# Antibody replacements on a RidA family protein: what each one does at the interface

The binder, an antibody Fv, covers a mostly helical face of its target, a RidA family protein from the Terrabacteria group. This surface mixes greasy spots with many positive charges, from arginines and lysines, and a few acidic residues sit among them. A binder here has to bury some oily side chains and also offer partners to the charged ones.

Everything said here about structure and binding comes from computational prediction, and nothing has been measured in a laboratory.

Target sequence: MPLEDKATRLRIMREIAKYDMDTSLMNCSVINGVVYIDGRVSPMRSAGAPTDLRRVFENLEDTFRGMRDIQDVVIAVAYDTS

Starting binder, heavy and light chains: VH: EVQLQQSGAELVKPGASVKLSCTASGFTLTNYFVHWVKQRPEQGLEWIGRIDFVLGITKYDPKFQGKATITADTSSNSAYLQLSSLTSEDTAVYYCSREYYGDPDTYWGQGTLVTVSA VL: DIQMTQSPSSLSASLGGKVTITCKASQDVKDLLAWYQHKPGKGPRLLIHYGSILHPGIPSRFSGSGSGRDYSFSISNLEPEDIATYYCLQENYSPTFGGGTKLEIK

The two are predicted to dock like this:
Amino acid sequence: MPLEDKATRLRIMREIAKYDMDTSLMNCSVINGVVYIDGRVSPMRSAGAPTDLRRVFENLEDTFRGMRDIQDVVIAVAYDTS
Amino acid sequence: EVQLQQSGAELVKPGASVKLSCTASGFTLTNYFVHWVKQRPEQGLEWIGRIDFVLGITKYDPKFQGKATITADTSSNSAYLQLSSLTSEDTAVYYCSREYYGDPDTYWGQGTLVTVSA
Amino acid sequence: DIQMTQSPSSLSASLGGKVTITCKASQDVKDLLAWYQHKPGKGPRLLIHYGSILHPGIPSRFSGSGSGRDYSFSISNLEPEDIATYYCLQENYSPTFGGGTKLEIK
Repeated sequence: MPLEDKATRLRIMREIAKYDMDTSLMNCSVINGVVYIDGRVSPMRSAGAPTDLRRVFENLEDTFRGMRDIQDVVIAVAYDTS
Repeated sequence: EVQLQQSGAELVKPGASVKLSCTASGFTLTNYFVHWVKQRPEQGLEWIGRIDFVLGITKYDPKFQGKATITADTSSNSAYLQLSSLTSEDTAVYYCSREYYGDPDTYWGQGTLVTVSA
Repeated sequence: DIQMTQSPSSLSASLGGKVTITCKASQDVKDLLAWYQHKPGKGPRLLIHYGSILHPGIPSRFSGSGSGRDYSFSISNLEPEDIATYYCLQENYSPTFGGGTKLEIK
């Protein structure tokens, strides 16, 4: 992974880590500035954990698209419910 | 000029509550997380929690669950930390910081001293 | 809960010298580790992020390295303004500071 893509991936993962979600089955890669996020994301039971994971990722996608070194964002995550 | 201005020092009694403010000037908090950090005298830093200013989503360190409540008010461009059921262990300096969404840029307020004394 | 073990808790060193501080995490923090400088009466100052990336405006005599659970931070060519307490911070989980390292220069 090119150095720029590695740094971008860390920045993406840091933003996702701010939310209390189960991302153990989620994958994230960055290739030539294109962010790919797939796999599965599940809600957590902890206090303050988001319940609308789709809304969280819609907001994250908008944020990622606005980042300086990101060419495109492709999110294909399955959201587990309840 | 970009600033985070925190409210003034507090002297409070055990068992009371206190609400600290952190107000941004020169920018809006709309695209930011706001974090709160505790420093006890002669001790280290402890992360309390944060709020996503737009989504209203909070996260707390488990040690502060039930002790701390973080809120935000877009109309006053401010975030707040409420501490309940105060004890001497809550005597500390409390810092707020902003974090730009997706960019590791950190600005810190000047800190607010809270003293819990009978 | 993730544990962050920072060593040493205090240091004394000479001007122009070099010091090294370490942080060990109880779990892999996936390079989401930062180093901060803290002086009394001021908010903490970010020095290094993502384990090794120098924050803009920070002198190159500050450096960081490591991965996984084990991280190191060094200050070379020590100057009087480096007297401070230094902290690591992991951000892969609920953010957690190390215990801090108080640096004195004689």

Binder residues carry the prefix H: or L:, and numbering runs sequentially along each chain, so it is not Kabat numbering.

In the starting model, the heavy chain works mainly around target Lys18, Tyr19 and Asn59. H:Phe33 and H:Arg50 pack on Lys18, H:Asp52 hydrogen-bonds to Tyr19, and H:Glu99 forms salt bridges with Arg14 and Lys18, although it also sits near the like charge of Glu15. The light chain covers the stretch from Leu10 to Arg14, using L:Tyr50 for packing and L:Glu91 for a salt bridge with Arg14.

## L:L32I

This replacement swaps one greasy side chain for another of the same size in CDR-L1. The design ranks better than the starting sequence and becomes the parent sequence. L:Leu32 packs on target Arg14, while L:Ile32 packs on both Met13 and Arg14. The likely benefit is the added greasy contact with Met13, from a side chain that differs only in shape.

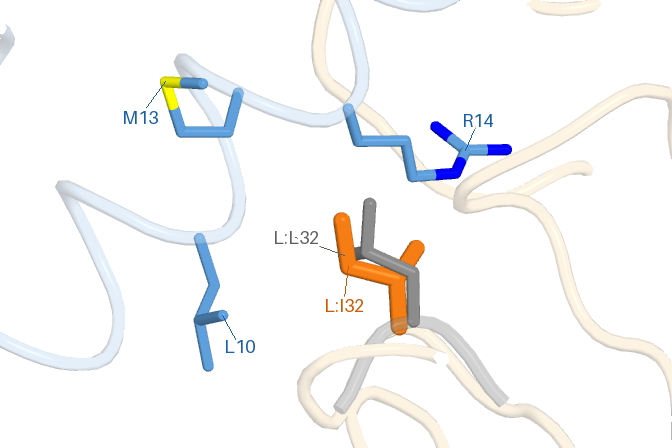
Close-up of L:L32I, with the old side chain in gray, the new one in orange and target residues Leu10, Met13 and Arg14 in blue. Dashes in these pictures mark polar contacts in a single prediction; the text follows the consensus of the predictions, so the two can differ.

## L:I32G

The same position now loses its side chain altogether. The design is less likely to bind, by the model, and the parent sequence stays as it was. L:Ile32 packs on target Met13 and Arg14 in the parent; with L:Gly32 the model settles on no trustworthy placement, so new contacts can't be read. Glycine has nothing to bury against Met13, which probably accounts for the loss.

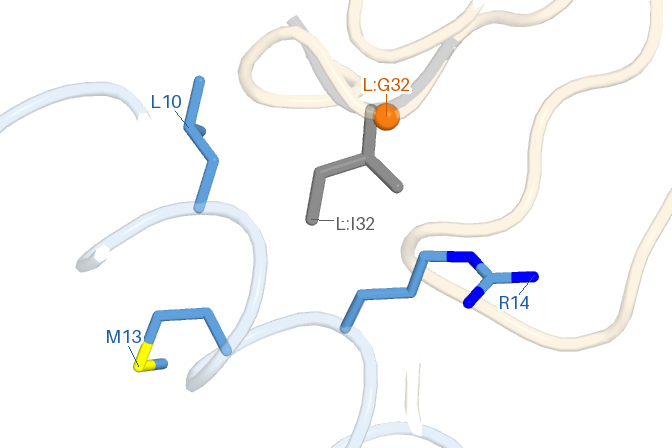
Close-up of L:I32G, with the variant laid onto the earlier design's pose, near target residues Leu10, Met13 and Arg14.

## H:T58Y, L:I32E and L:I53R

Three replacements arrive together: one in CDR-H2, one in CDR-L1 and one in CDR-L2. The design is strongly disfavored by the calculation, and the parent sequence is kept. Before the change, L:Ile32 packs on target Met13 and Arg14, while H:Thr58 and L:Ile53 only graze Gly48 and Ala7. Afterwards none of the three positions has a reliable placement. L:Arg53 does add positive charge to a surface already rich in it, and L:Glu32 gives up a greasy side chain, so either could plausibly hurt. The trial can't say which replacement does the damage, or how much.

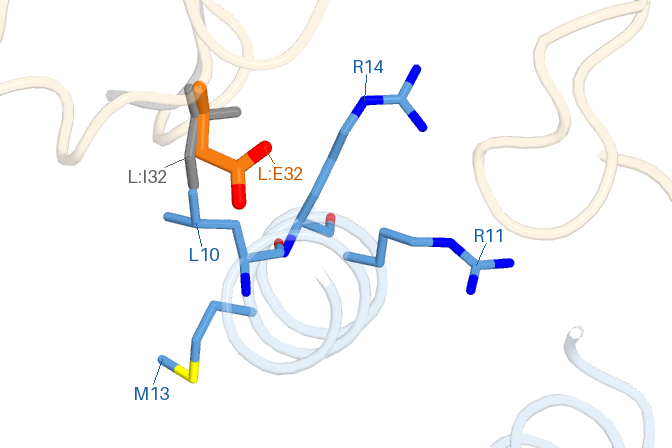
Close-up of L:I32E, with the variant laid onto the earlier design's pose, near target residues Leu10, Arg11, Met13 and Arg14.

## H:D103G

This replacement removes an acidic side chain from CDR-H3. The design ranks worse than its parent and is not carried forward. H:Asp103 forms a salt bridge with target Arg11, whereas H:Gly103 has only a marginal contact with Arg14. Elsewhere, L:Asp31 stops packing on Leu10 and L:Ile32 stops packing on Met13. The simplest inference is that losing the negative charge opposite Arg11 costs the design, though the light-chain losses may contribute.

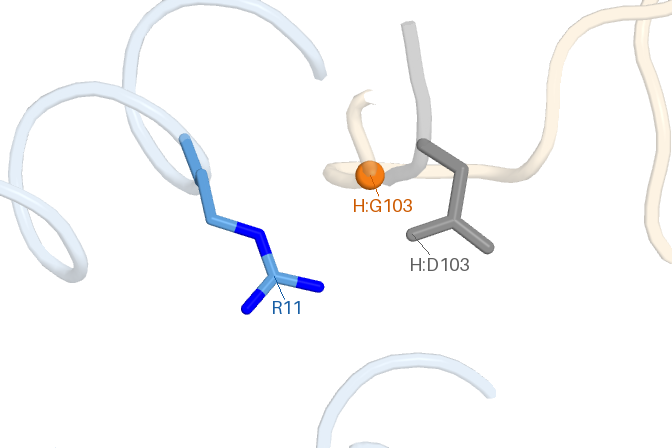
Close-up of H:D103G, with target residue Arg11.

## L:I32T

Threonine is close to isoleucine in shape but smaller and more polar. The calculation disfavors this design, and the parent sequence keeps L:Ile32. The parent's packing on target Met13 and Arg14 has no dependable counterpart here, because the threonine variant yields no pose worth trusting. Since the shape is similar, the drop in greasy character is a reasonable suspect, and it fits the glycine result too.

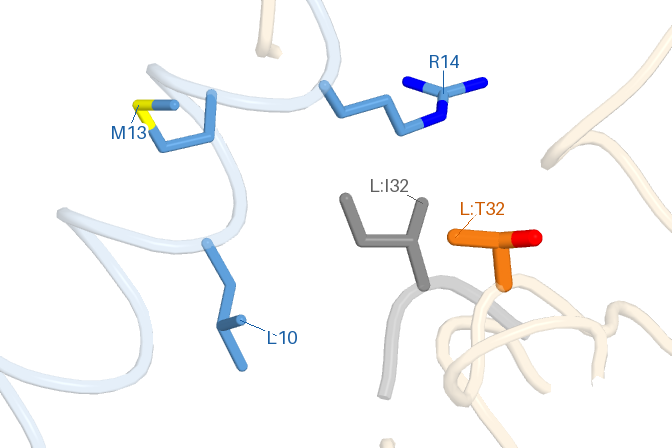
Close-up of L:I32T, with target residues Leu10, Met13 and Arg14.

## H:I57T

The same kind of change, greasy to polar, is now made in CDR-H2. This design ranks level with its parent, so the parent sequence stays. H:Ile57 packs on target Tyr19, and H:Thr57 holds no steady contact with the target. H:Phe33 also stops packing on Tyr19, while L:Ile53 starts packing on Ala7. That gain may offset the losses, but the contacts don't prove it. By the model, at least, this position tolerates a more polar side chain.

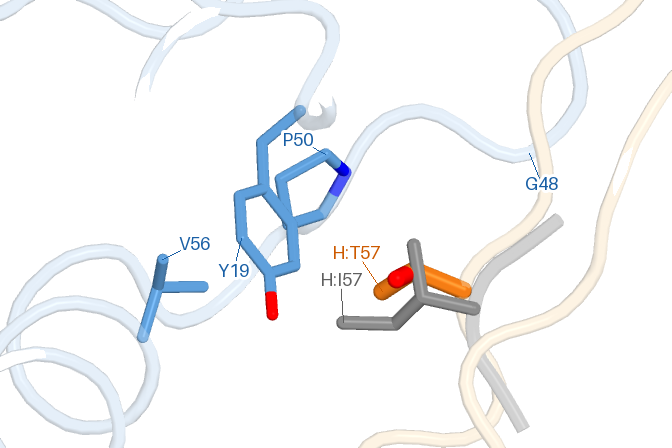
Close-up of H:I57T, with target residues Tyr19, Gly48, Pro50 and Val56.

## H:Y101K

Here a bulky aromatic residue in CDR-H3 gives way to a long, flexible, positively charged one. The design is much more likely to bind, by the model, and it becomes the new parent sequence. H:Tyr101 packs on target Thr63; H:Lys101 instead hydrogen-bonds to Asn59. L:Ile32 loses its packing on Met13 along the way, so that contact is evidently not essential in every context. A polar partner for Asn59 probably helps, but one hydrogen bond hardly explains so large a gain.

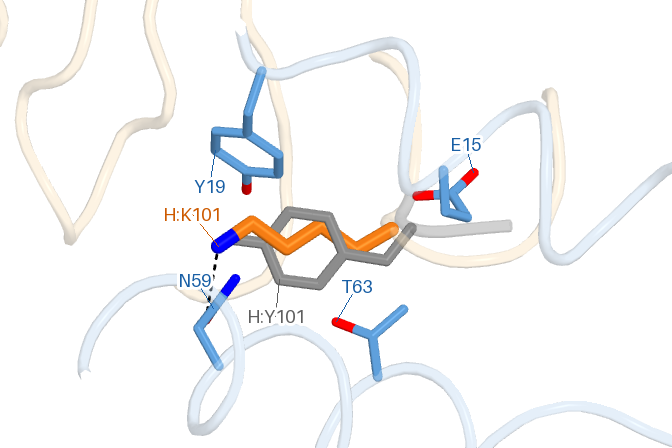
Close-up of H:Y101K, with target residues Glu15, Tyr19, Asn59 and Thr63.

## L:N92R

This CDR-L3 replacement trades a small polar side chain for a long, positively charged one. The model sees no real difference, and the parent sequence is unchanged. Both L:Asn92 and L:Arg92 come only marginally near target Ala17. With so little contact either way, a flat result is unsurprising.

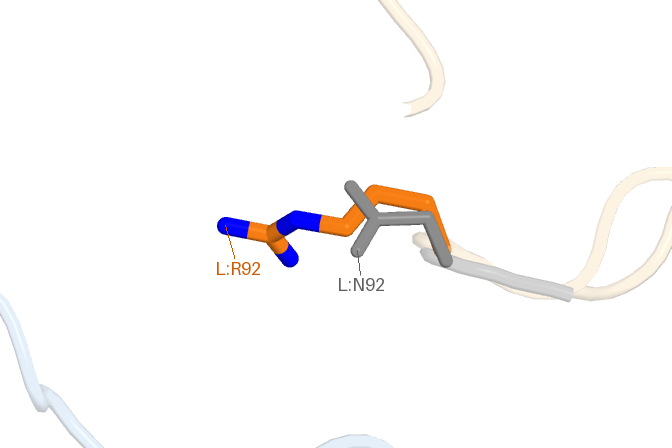
Close-up of L:N92R, where no target residue is close enough to be drawn.

## L:Y50N

In CDR-L2, a large aromatic side chain becomes a small polar one. The design ranks worse, and the parent sequence holds its place. L:Tyr50 packs on target Leu10, Arg11 and Arg14, covering both the greasy and the charged parts of the helix. L:Asn50 keeps only slight contact with the arginines, and L:Asp31 loses its packing on Leu10. The loss of aromatic bulk is the likely reason.

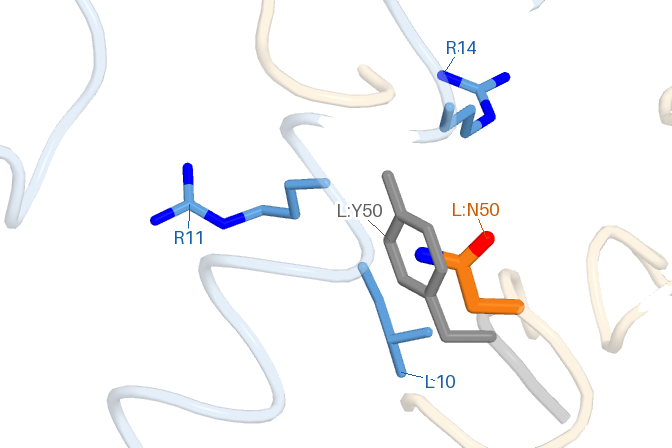
Close-up of L:Y50N, with target residues Leu10, Arg11 and Arg14.

## H:D103Y

H:Asp103 is replaced again, this time by a large aromatic residue. The design is less likely to bind, by the model, and the aspartate stays in the parent sequence. The salt bridge with target Arg11 disappears, and H:Tyr103 makes only faint contact with Arg14 and Glu15. Glycine and tyrosine differ greatly in size but both lack the negative charge, so charge is the better explanation for the two results.

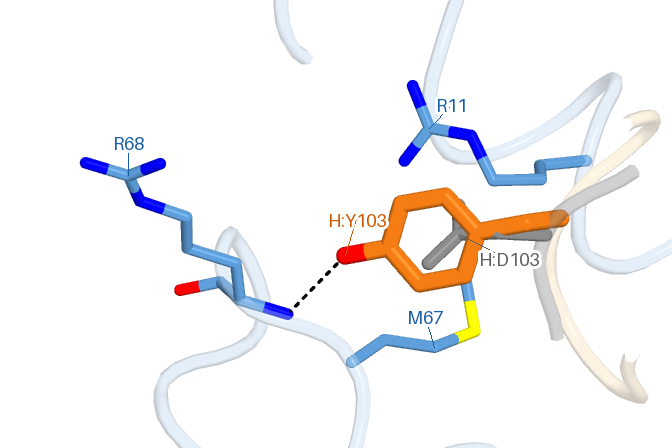
Close-up of H:D103Y, with target residues Arg11, Met67 and Arg68.

## H:K59R

One positively charged side chain replaces another in CDR-H2. The design ranks about the same as its parent, which is retained. H:Lys59 forms a salt bridge with target Asp20. H:Arg59 keeps that salt bridge, packs on Asp20 as well, and hydrogen-bonds to the backbone of Ala17. The extra contacts bring no visible benefit, perhaps because the charge pairing that matters is already present.

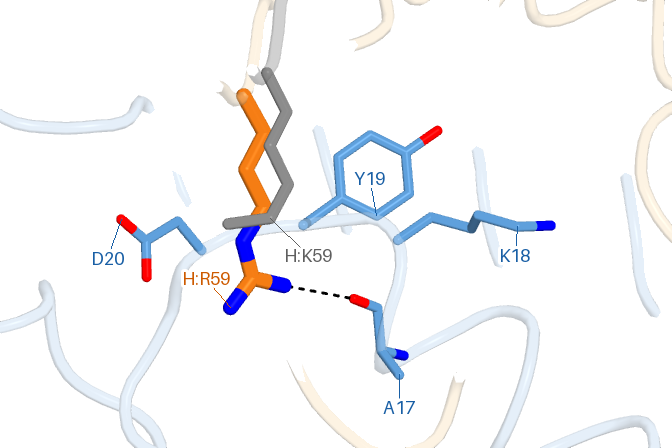
Close-up of H:K59R, with target residues Ala17, Lys18, Tyr19 and Asp20.

## H:G102P

Proline, the most rigid residue, takes the place of glycine in CDR-H3. The calculation disfavors the design, and the parent sequence keeps its glycine. The backbone of H:Gly102 hydrogen-bonds to target Glu15. With H:Pro102 the backbone bonds to Arg11 instead, and the side chain packs on Gly66. New packing doesn't compensate, and the loss of the Glu15 bond is a plausible reason.

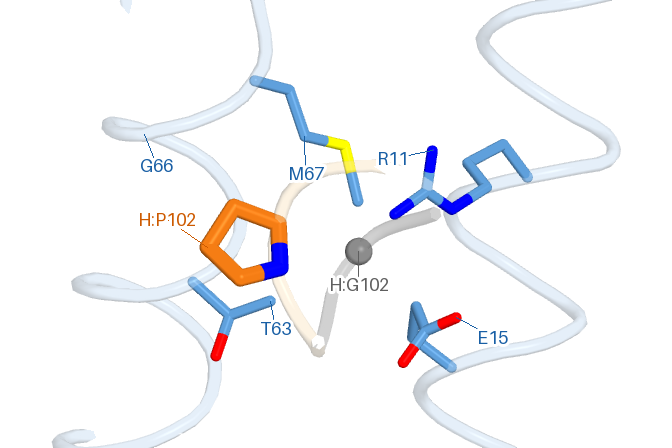
Close-up of H:G102P, with target residues Arg11, Glu15, Thr63, Gly66 and Met67.

## H:G102S

Serine is a much gentler replacement on paper, small and polar. Yet this design ranks far worse than its parent, and glycine remains. As with proline, the backbone hydrogen bond moves from target Glu15 to Arg11, and the new side chain packs on Thr63. The pattern suggests that this spot has little tolerance for any side chain, but the contacts don't show why serine fares worse than proline.

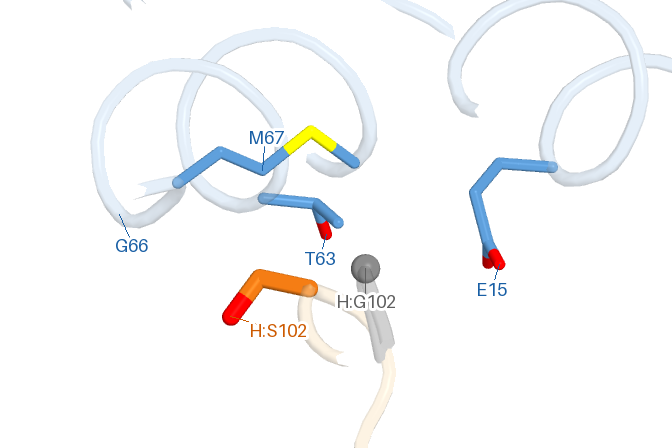
Close-up of H:G102S, with target residues Glu15, Thr63, Gly66 and Met67.

## H:L55V

This CDR-H2 replacement shortens a greasy side chain. The design is neither favored nor disfavored to any clear degree, and the parent sequence stays. H:Leu55 packs on target Arg55 and Asn59, while H:Val55 has no lasting contact. H:Phe33 and H:Asp52 lose Tyr19, and H:Lys101 loses Asn59. In return, the backbone of H:Gly102 gains a hydrogen bond to Arg11, and L:Ile32 packs on Met13 again. So much rearrangement with so little net effect is not explained by the contacts.

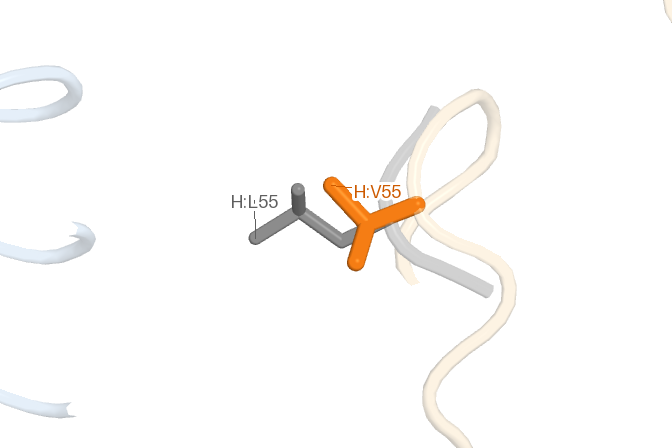
Close-up of H:L55V, with the old binder laid onto the new pose and no target residue close enough to be drawn.

## H:Y32S, H:T58I and L:D31E

Three replacements come together, in CDR-H1, CDR-H2 and CDR-L1. The design ranks better and becomes the parent sequence. Neither H:Ser32 nor H:Ile58 holds a steady target contact. L:Asp31 packs on target Leu10; L:Glu31 keeps that packing and adds a salt bridge with Lys6, which suits its longer acidic side chain. Elsewhere, H:Leu55 now packs on Tyr19 and Val56, and H:Lys101 hydrogen-bonds to Tyr19. L:Glu31 has the clearest direct contact, but without separate tests the credit belongs to the group.

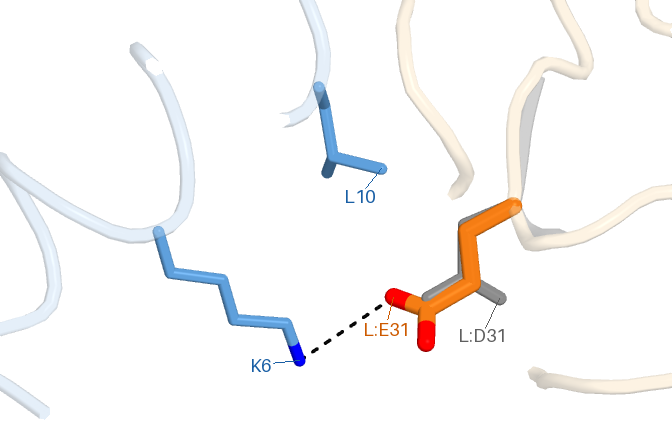
Close-up of L:D31E, with target residues Lys6 and Leu10.

## The best design

The overall best is this triple replacement, built on L:L32I and H:Y101K. It ranks far better than the starting sequence, and its interface is predicted with confidence.

Final binder, heavy and light chains: VH: EVQLQQSGAELVKPGASVKLSCTASGFTLTNSFVHWVKQRPEQGLEWIGRIDFVLGIIKYDPKFQGKATITADTSSNSAYLQLSSLTSEDTAVYYCSREYKGDPDTYWGQGTLVTVSA VL: DIQMTQSPSSLSASLGGKVTITCKASQDVKEILAWYQHKPGKGPRLLIHYGSILHPGIPSRFSGSGSGRDYSFSISNLEPEDIATYYCLQENYSPTFGGGTKLEIK

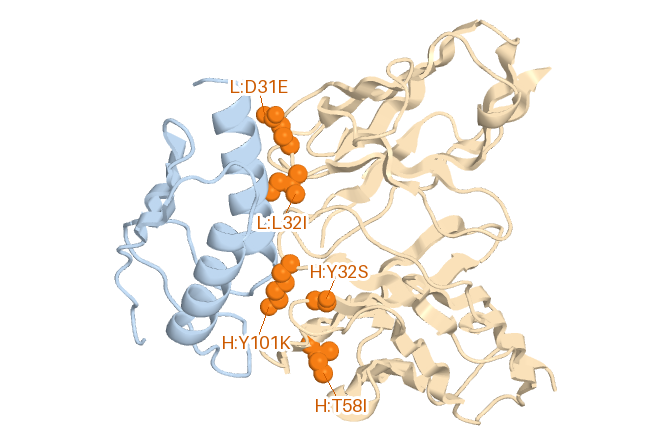
The whole final complex, with the target in pale blue, the binder in pale orange and the side chains that differ from the start as orange spheres.

## What this target wants from a binder

The predictions favor a greasy, branched side chain at L:32, facing Met13 and Arg14: isoleucine ranks above leucine, glycine and threonine. They favor an aromatic residue at L:50 over asparagine, to cover Leu10, Arg11 and Arg14.

Acidic residues suit the basic parts of this surface. H:Asp103 ranks above both glycine and tyrosine, although its salt bridge with Arg11 is not among the contacts of the final model. H:Glu99 and L:Glu91 keep their salt bridges from start to finish but are never varied. L:Glu31 looks promising beside Lys6, with the caution that it was tested only in company.

Positive charge has its place too. Lysine at H:101 is strongly preferred to tyrosine, near Asn59 and Tyr19, and either lysine or arginine at H:59 can pair with Asp20. H:102 is best left as glycine.

H:55, H:57 and L:92 look forgiving, at least for the single replacements tried. What the predictions advise against is trimming or adding polarity at L:32, shrinking L:50, removing the charge at H:103, or putting a side chain on H:102.